# Fitting a minibinder to a GIY-YIG domain protein

How do you cover exposed hydrophobic side chains when they sit among charged and polar neighbors? Burying the greasy surface is favorable, but any polar group that loses its water needs a new partner. That is the problem posed by this largely helical site on a GIY-YIG domain-containing protein from Sphingomonadales.

Here is the target: MTGGHVYIMANRYRGTIYIGVTAHLPARIFQHRTGNGSDFCKRYGLNRLVYAEPHNDIRDAIAREKAMKKWNRAWKFRLIEEQNPDWIDLFDALND

And here is our starting minibinder, 87 residues long: SIEKFIDKFEKAFKFFLKLVKWFLERVKRILEKIESDGGPTPETIELLKRAVRRLARQFVAFVLSVFADEGPARKLKKKLGVKDDDQ

Every structure and every effect on binding here comes from computation, with nothing measured at the bench.

At the start, binder helices 1 and 2 gather around target F30, helix 3 lies against target I62, and the tail reaches target Y18 and F40. We compare each mutant with the best design so far, which we call the template.

## V82->Y

We begin by swapping a valine in the binder's tail for tyrosine, and predicted affinity hardly moves. Valine touches target I62, while the ring touches both I62 and K66. The extra reach brings no clear benefit, so we keep valine.

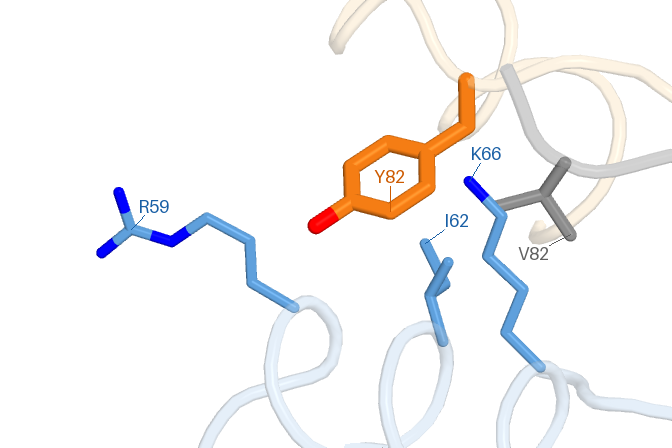
V82->Y near target R59, I62 and K66, with the old binder laid onto the new pose: old side chain gray, new one orange, target residues blue. Only one of the repeated predictions is pictured each time, with dashes for its possible hydrogen bonds; the text follows the consensus of the predictions, so the two can differ.

## S65->Y and D85->G

This mutant scores far below the template. Binder S65, on helix 2, rests against target F30 and shares a backbone hydrogen bond with Q31, whereas D85 in the tail has no stable partner. The mutant cannot be placed reliably on the target. Crowding by tyrosine is plausible, but we cannot separate the two swaps.

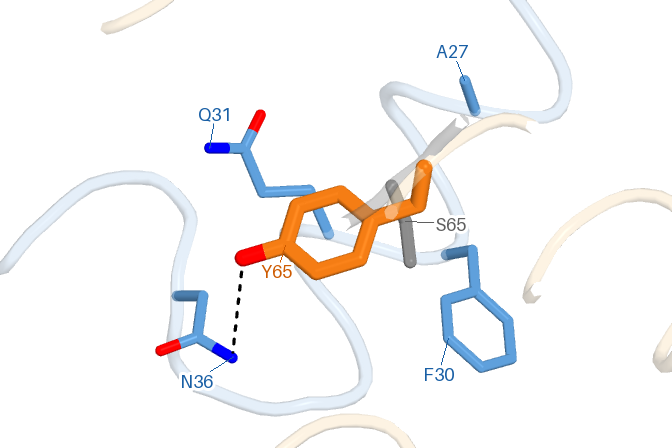
S65->Y with target A27, F30, Q31 and N36.

## A12->V and V82->N

With these two swaps, predicted affinity falls sharply. In the template, A12 on helix 1 just grazes target F30, T34 and N36, and binder V82 meets target I62. The new binding geometry is uncertain. Valine may overfill a narrow gap, asparagine may spoil a hydrophobic contact, or both.

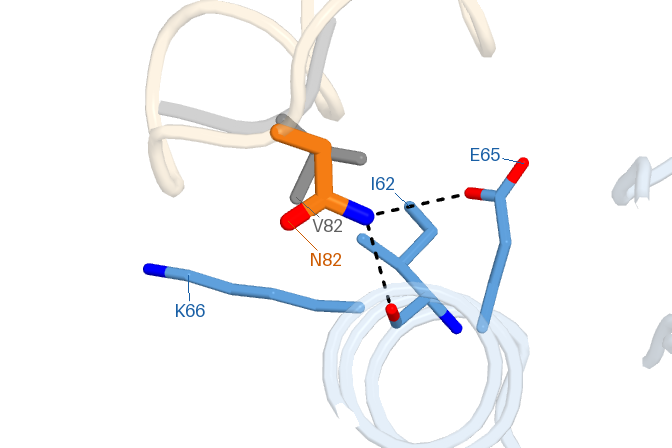
V82->N beside target I62, E65 and K66.

## Q58->R and A61->K

Putting two positive charges on helix 2 is predicted to diminish binding greatly. Binder Q58 normally lies against target N95, and binder A61 against target P26. No dependable arrangement emerges for the mutant, so we can only suspect that one or both long side chains fail to fit.

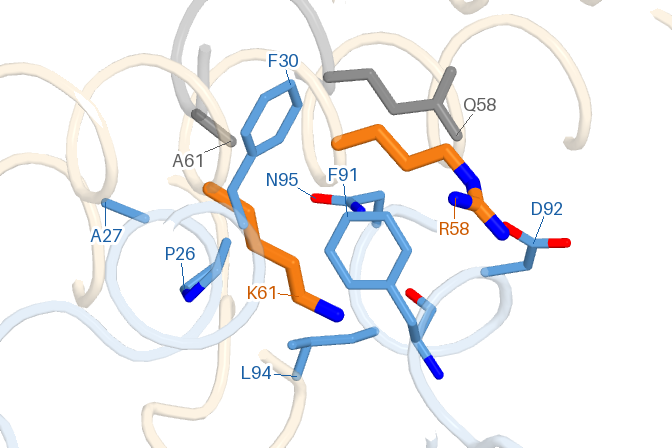
Q58->R and A61->K laid onto the earlier design's pose, near target P26, F30, D92 and N95.

## A61->M

Changing position 61 alone, to methionine, gives a mutant that underperforms in silico. Alanine's methyl group touches target P26, and where methionine settles is unclear. Since this swap adds no charge, limited room is a reasonable inference, and it would fit the lysine mutant too.

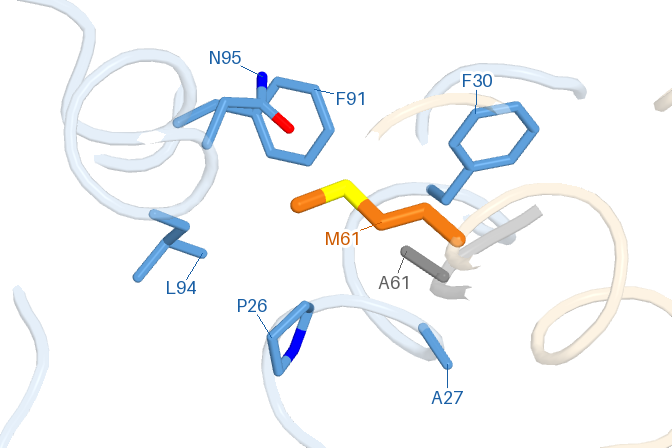
A61->M among target P26, A27, F30, F91, L94 and N95.

## K77->N

On helix 3, predicted affinity falls when lysine becomes asparagine. The lysine leans on target I62 and forms a salt bridge with E65, although it also approaches the like-charged K69. We have no trustworthy structure for the mutant, but a short, neutral amide cannot keep that salt bridge, which probably outweighs any relief from repulsion.

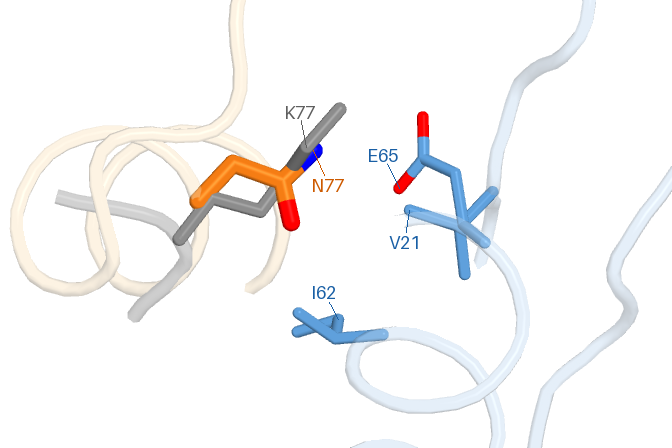
K77->N with target V21, I62 and E65.

## A68->L

Leucine in the loop after helix 2 is predicted to boost binding. Alanine makes no lasting contact here, while leucine reaches target H24 and gains a backbone hydrogen bond with Q31. The larger side chain seems to use vacant surface and may help seat the loop. We carry A68->L forward in the template.

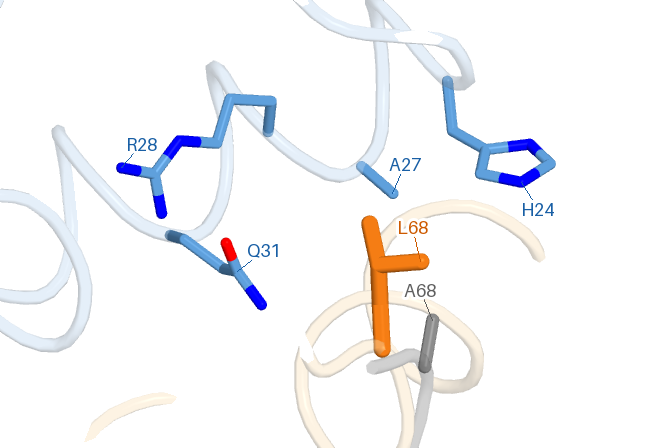
A68->L beside target H24, A27, R28 and Q31.

## L76->M and L80->F

These helix 3 swaps score about level with the template. Both leucines touch target I62. Their replacements each add target R59, and binder F80 makes a backbone hydrogen bond with target K66. Elsewhere, binder R74 is no longer near the like-charged target R28, and binder Q87 loses its packing against target I19. The gains and losses may cancel, and the leucines stay.

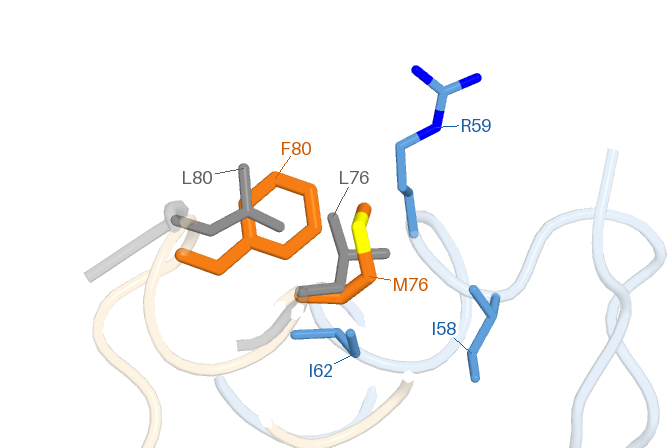
L76->M and L80->F with target I58, R59 and I62.

## A12->L and S65->Q

Enlarging these two residues makes the binder underperform badly in silico. Both originals lie next to target F30, with the serine also engaging Q31, and the mutant finds no convincing placement. We might infer that space is scarce here, although either swap could be responsible.

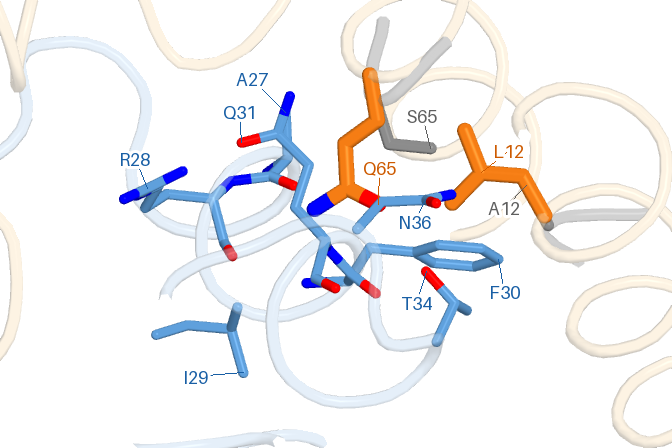
A12->L and S65->Q laid onto the earlier design's pose, near target A27, F30, Q31, T34 and N36.

## Q87->I

With isoleucine at its C terminus, the binder scores below the template. Glutamine touches target Y18, I19 and K69 and hydrogen-bonds to the I19 backbone. Isoleucine, whose side chain cannot make that bond, meets only target F40. Binder L68 picks up target A27, but apparently this does not compensate.

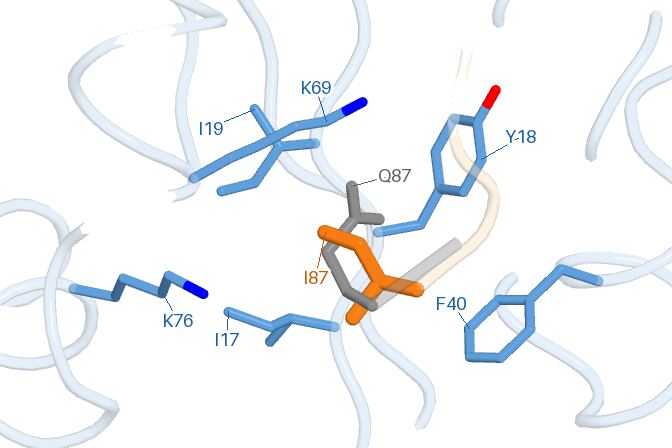
Q87->I near target Y18, I19, F40 and K69.

## S65->N

Now position 65 changes alone, and predicted affinity falls steeply. Serine's contacts with target F30 and Q31 give way to a complex too uncertain to interpret. Asparagine is also polar and only modestly larger, so polarity is evidently not enough. A tight size limit would fit the tyrosine and glutamine mutants as well.

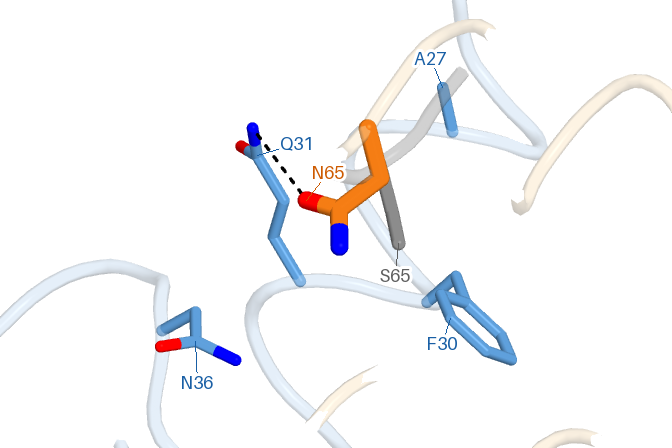
S65->N with target A27, F30, Q31 and N36.

## S65->T and D86->L

This pair is predicted to diminish binding severely. It replaces the serine beside target F30 and Q31 along with a tail aspartate that touches target F40, and the new contacts cannot be assigned. Even threonine's extra methyl group may be too much, though the tail swap prevents a firm conclusion.

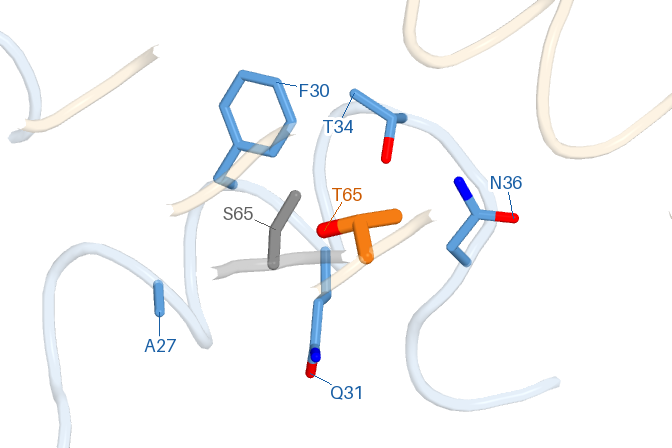
S65->T among target A27, F30, Q31, T34 and N36.

## W22->K and Q58->V

Together, these swaps outperform the template in silico. On helix 1, neither tryptophan nor lysine holds a target contact. On helix 2, valine meets target N95 just as glutamine does. Binder L19 even loses touch with target F30, so the contacts do not explain the gain, and neither swap can claim it alone. Both join the template.

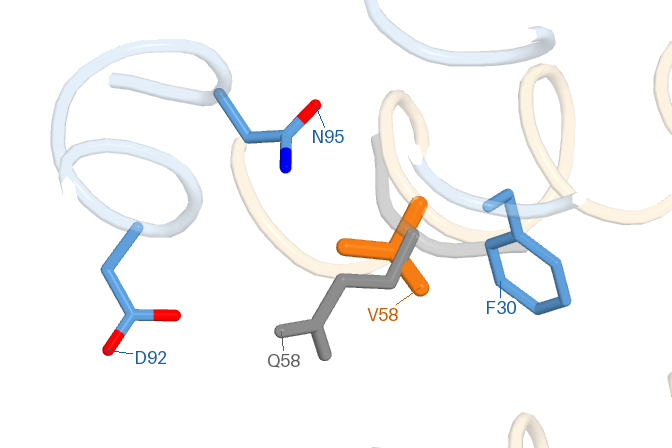
Q58->V beside target F30, D92 and N95.

## F15->D

Aspartate at this helix 1 position scores far below phenylalanine. The ring lies across target F30, R33 and T34. Aspartate still touches F30 and T34 and forms a salt bridge with R33, while binder L19 regains target F30. Why the loss, then? Probably an ion pair cannot repay the cost of giving up hydrophobic surface and partly burying a charge.

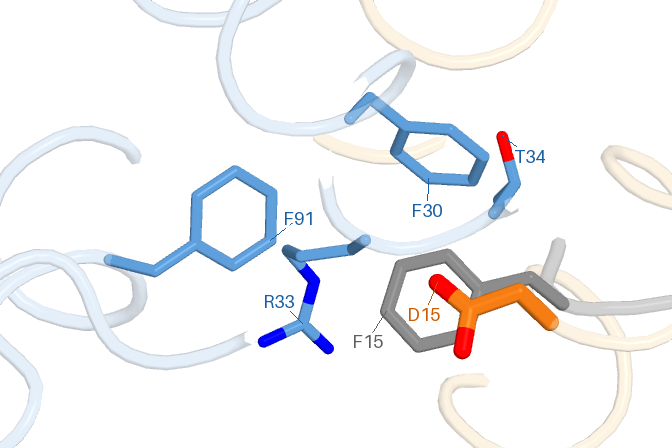
F15->D with target F30, R33, T34 and F91.

## A73->I

Predicted affinity rises with isoleucine at this spot on helix 3. Alanine touches target I58 in the starting design but has no consistent partner in the current template. Isoleucine reaches target T22, and that added packing appears to outweigh a lost backbone hydrogen bond between binder K83 and target K69. The template takes on A73->I.

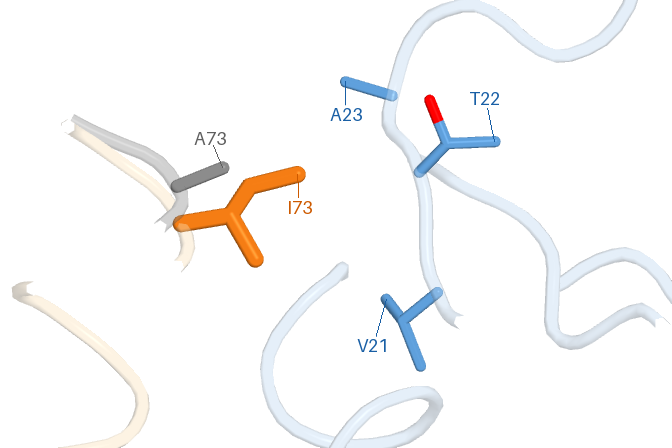
A73->I next to target V21, T22 and A23.

## A12->F

Phenylalanine at binder position 12 underperforms in silico by a wide margin. Where alanine only brushes the target, the ring presses against F30, Q31, T34 and N36, and binder K8 loses its backbone hydrogen bond with target N36. The added contacts may really be crowding, a reading that also suits the valine and leucine mutants.

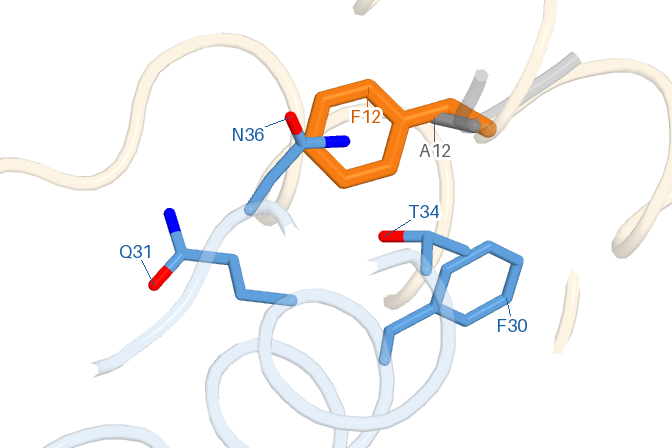
A12->F among target F30, Q31, T34 and N36.

## D86->Y

Tyrosine at this tail position leaves predicted binding essentially unchanged. In this template the aspartate only skims target F40 and K69, and tyrosine finds no regular partner. There seems to be little to lose here, and we keep aspartate.

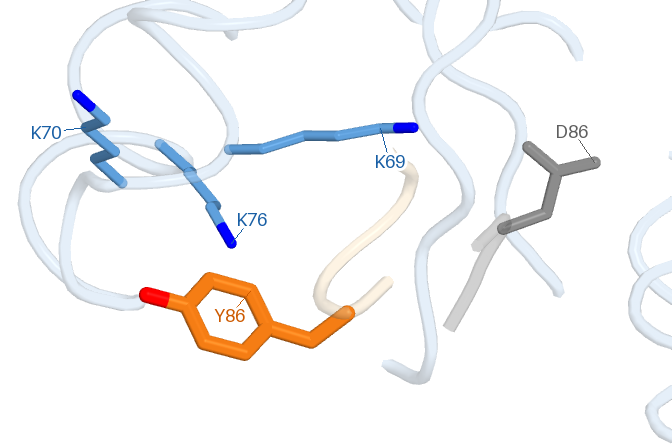
D86->Y near target K69, K70 and K76, with the old binder laid onto the new pose.

## F15->M and L76->V

This mutant scores on a par with the template. Methionine preserves the ring's contacts with target F30, R33 and T34. Valine keeps target I62 but lets go of R59, and binder D85 gains a salt bridge with target K69. Set beside the aspartate mutant, this suggests that position 15 needs hydrophobic bulk more than aromaticity, although the two swaps could offset each other. Neither is carried forward.

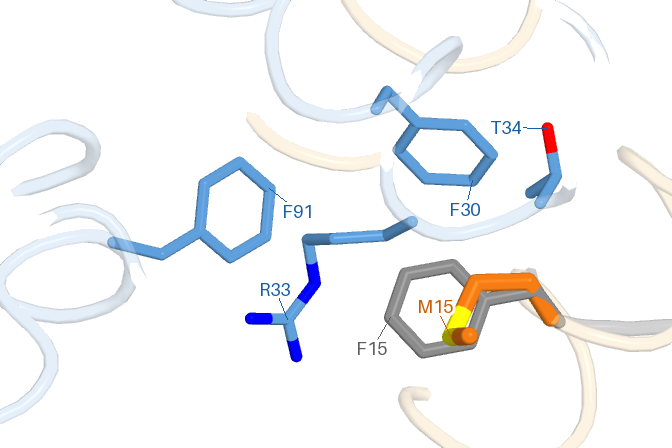
F15->M with target F30, R33, T34 and F91.

## W22->K, Q58->V, A68->L and A73->I together

The best design overall carries these four swaps. It scores far above the start, and its interface is modelled with confidence.

Here is its sequence: SIEKFIDKFEKAFKFFLKLVKKFLERVKRILEKIESDGGPTPETIELLKRAVRRLARVFVAFVLSVFLDEGPIRKLKKKLGVKDDDQ

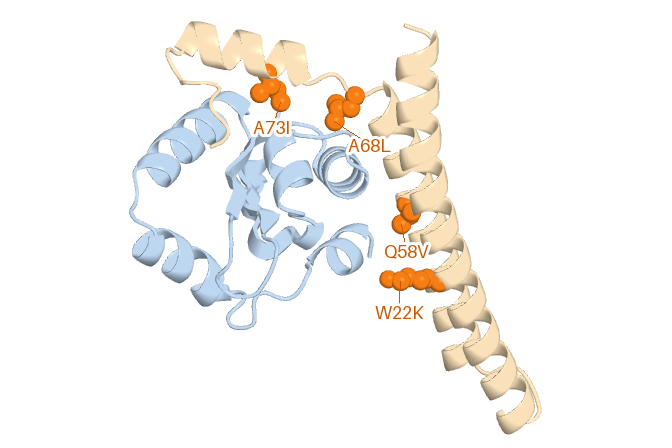
The whole final complex, with the target pale blue, the binder pale orange, and the side chains from W22->K, Q58->V, A68->L and A73->I as orange spheres.

So what does this target want from a binder? Around target F30, the predictions favor hydrophobic cover from binder F15 and F62. Methionine looks tolerable at position 15, whereas aspartate is costly even with a salt bridge. Beside those large residues, they favor small ones: binder A12, A61 and S65. Every mutant that enlarges one of these scores below its template, including a single swap at each position.

Hydrophobic bulk is favored where the template's alanine falls short of the surface. In the final model, binder L68 covers target H24, A27, R28 and Q31, and binder I73 reaches target T22. Binder V58, against target N95, is supported only in combination with K22. Around target I62, the binder's aliphatic L76, L80 and V82 appear sufficient, and the mutants with aromatic rings there offer no clear advantage.

The predictions also favor keeping binder K77, which pairs with target E65, and glutamine over isoleucine at position 87, although its hydrogen bond to target I19 is absent from the final model. Binder K8, R54 and R57 supply further polar contacts to target N36 and D96, but no swap tests them. For predicted affinity, then, avoid crowding the small positions, putting a negative charge at position 15, or treating more contacts as proof of a better fit.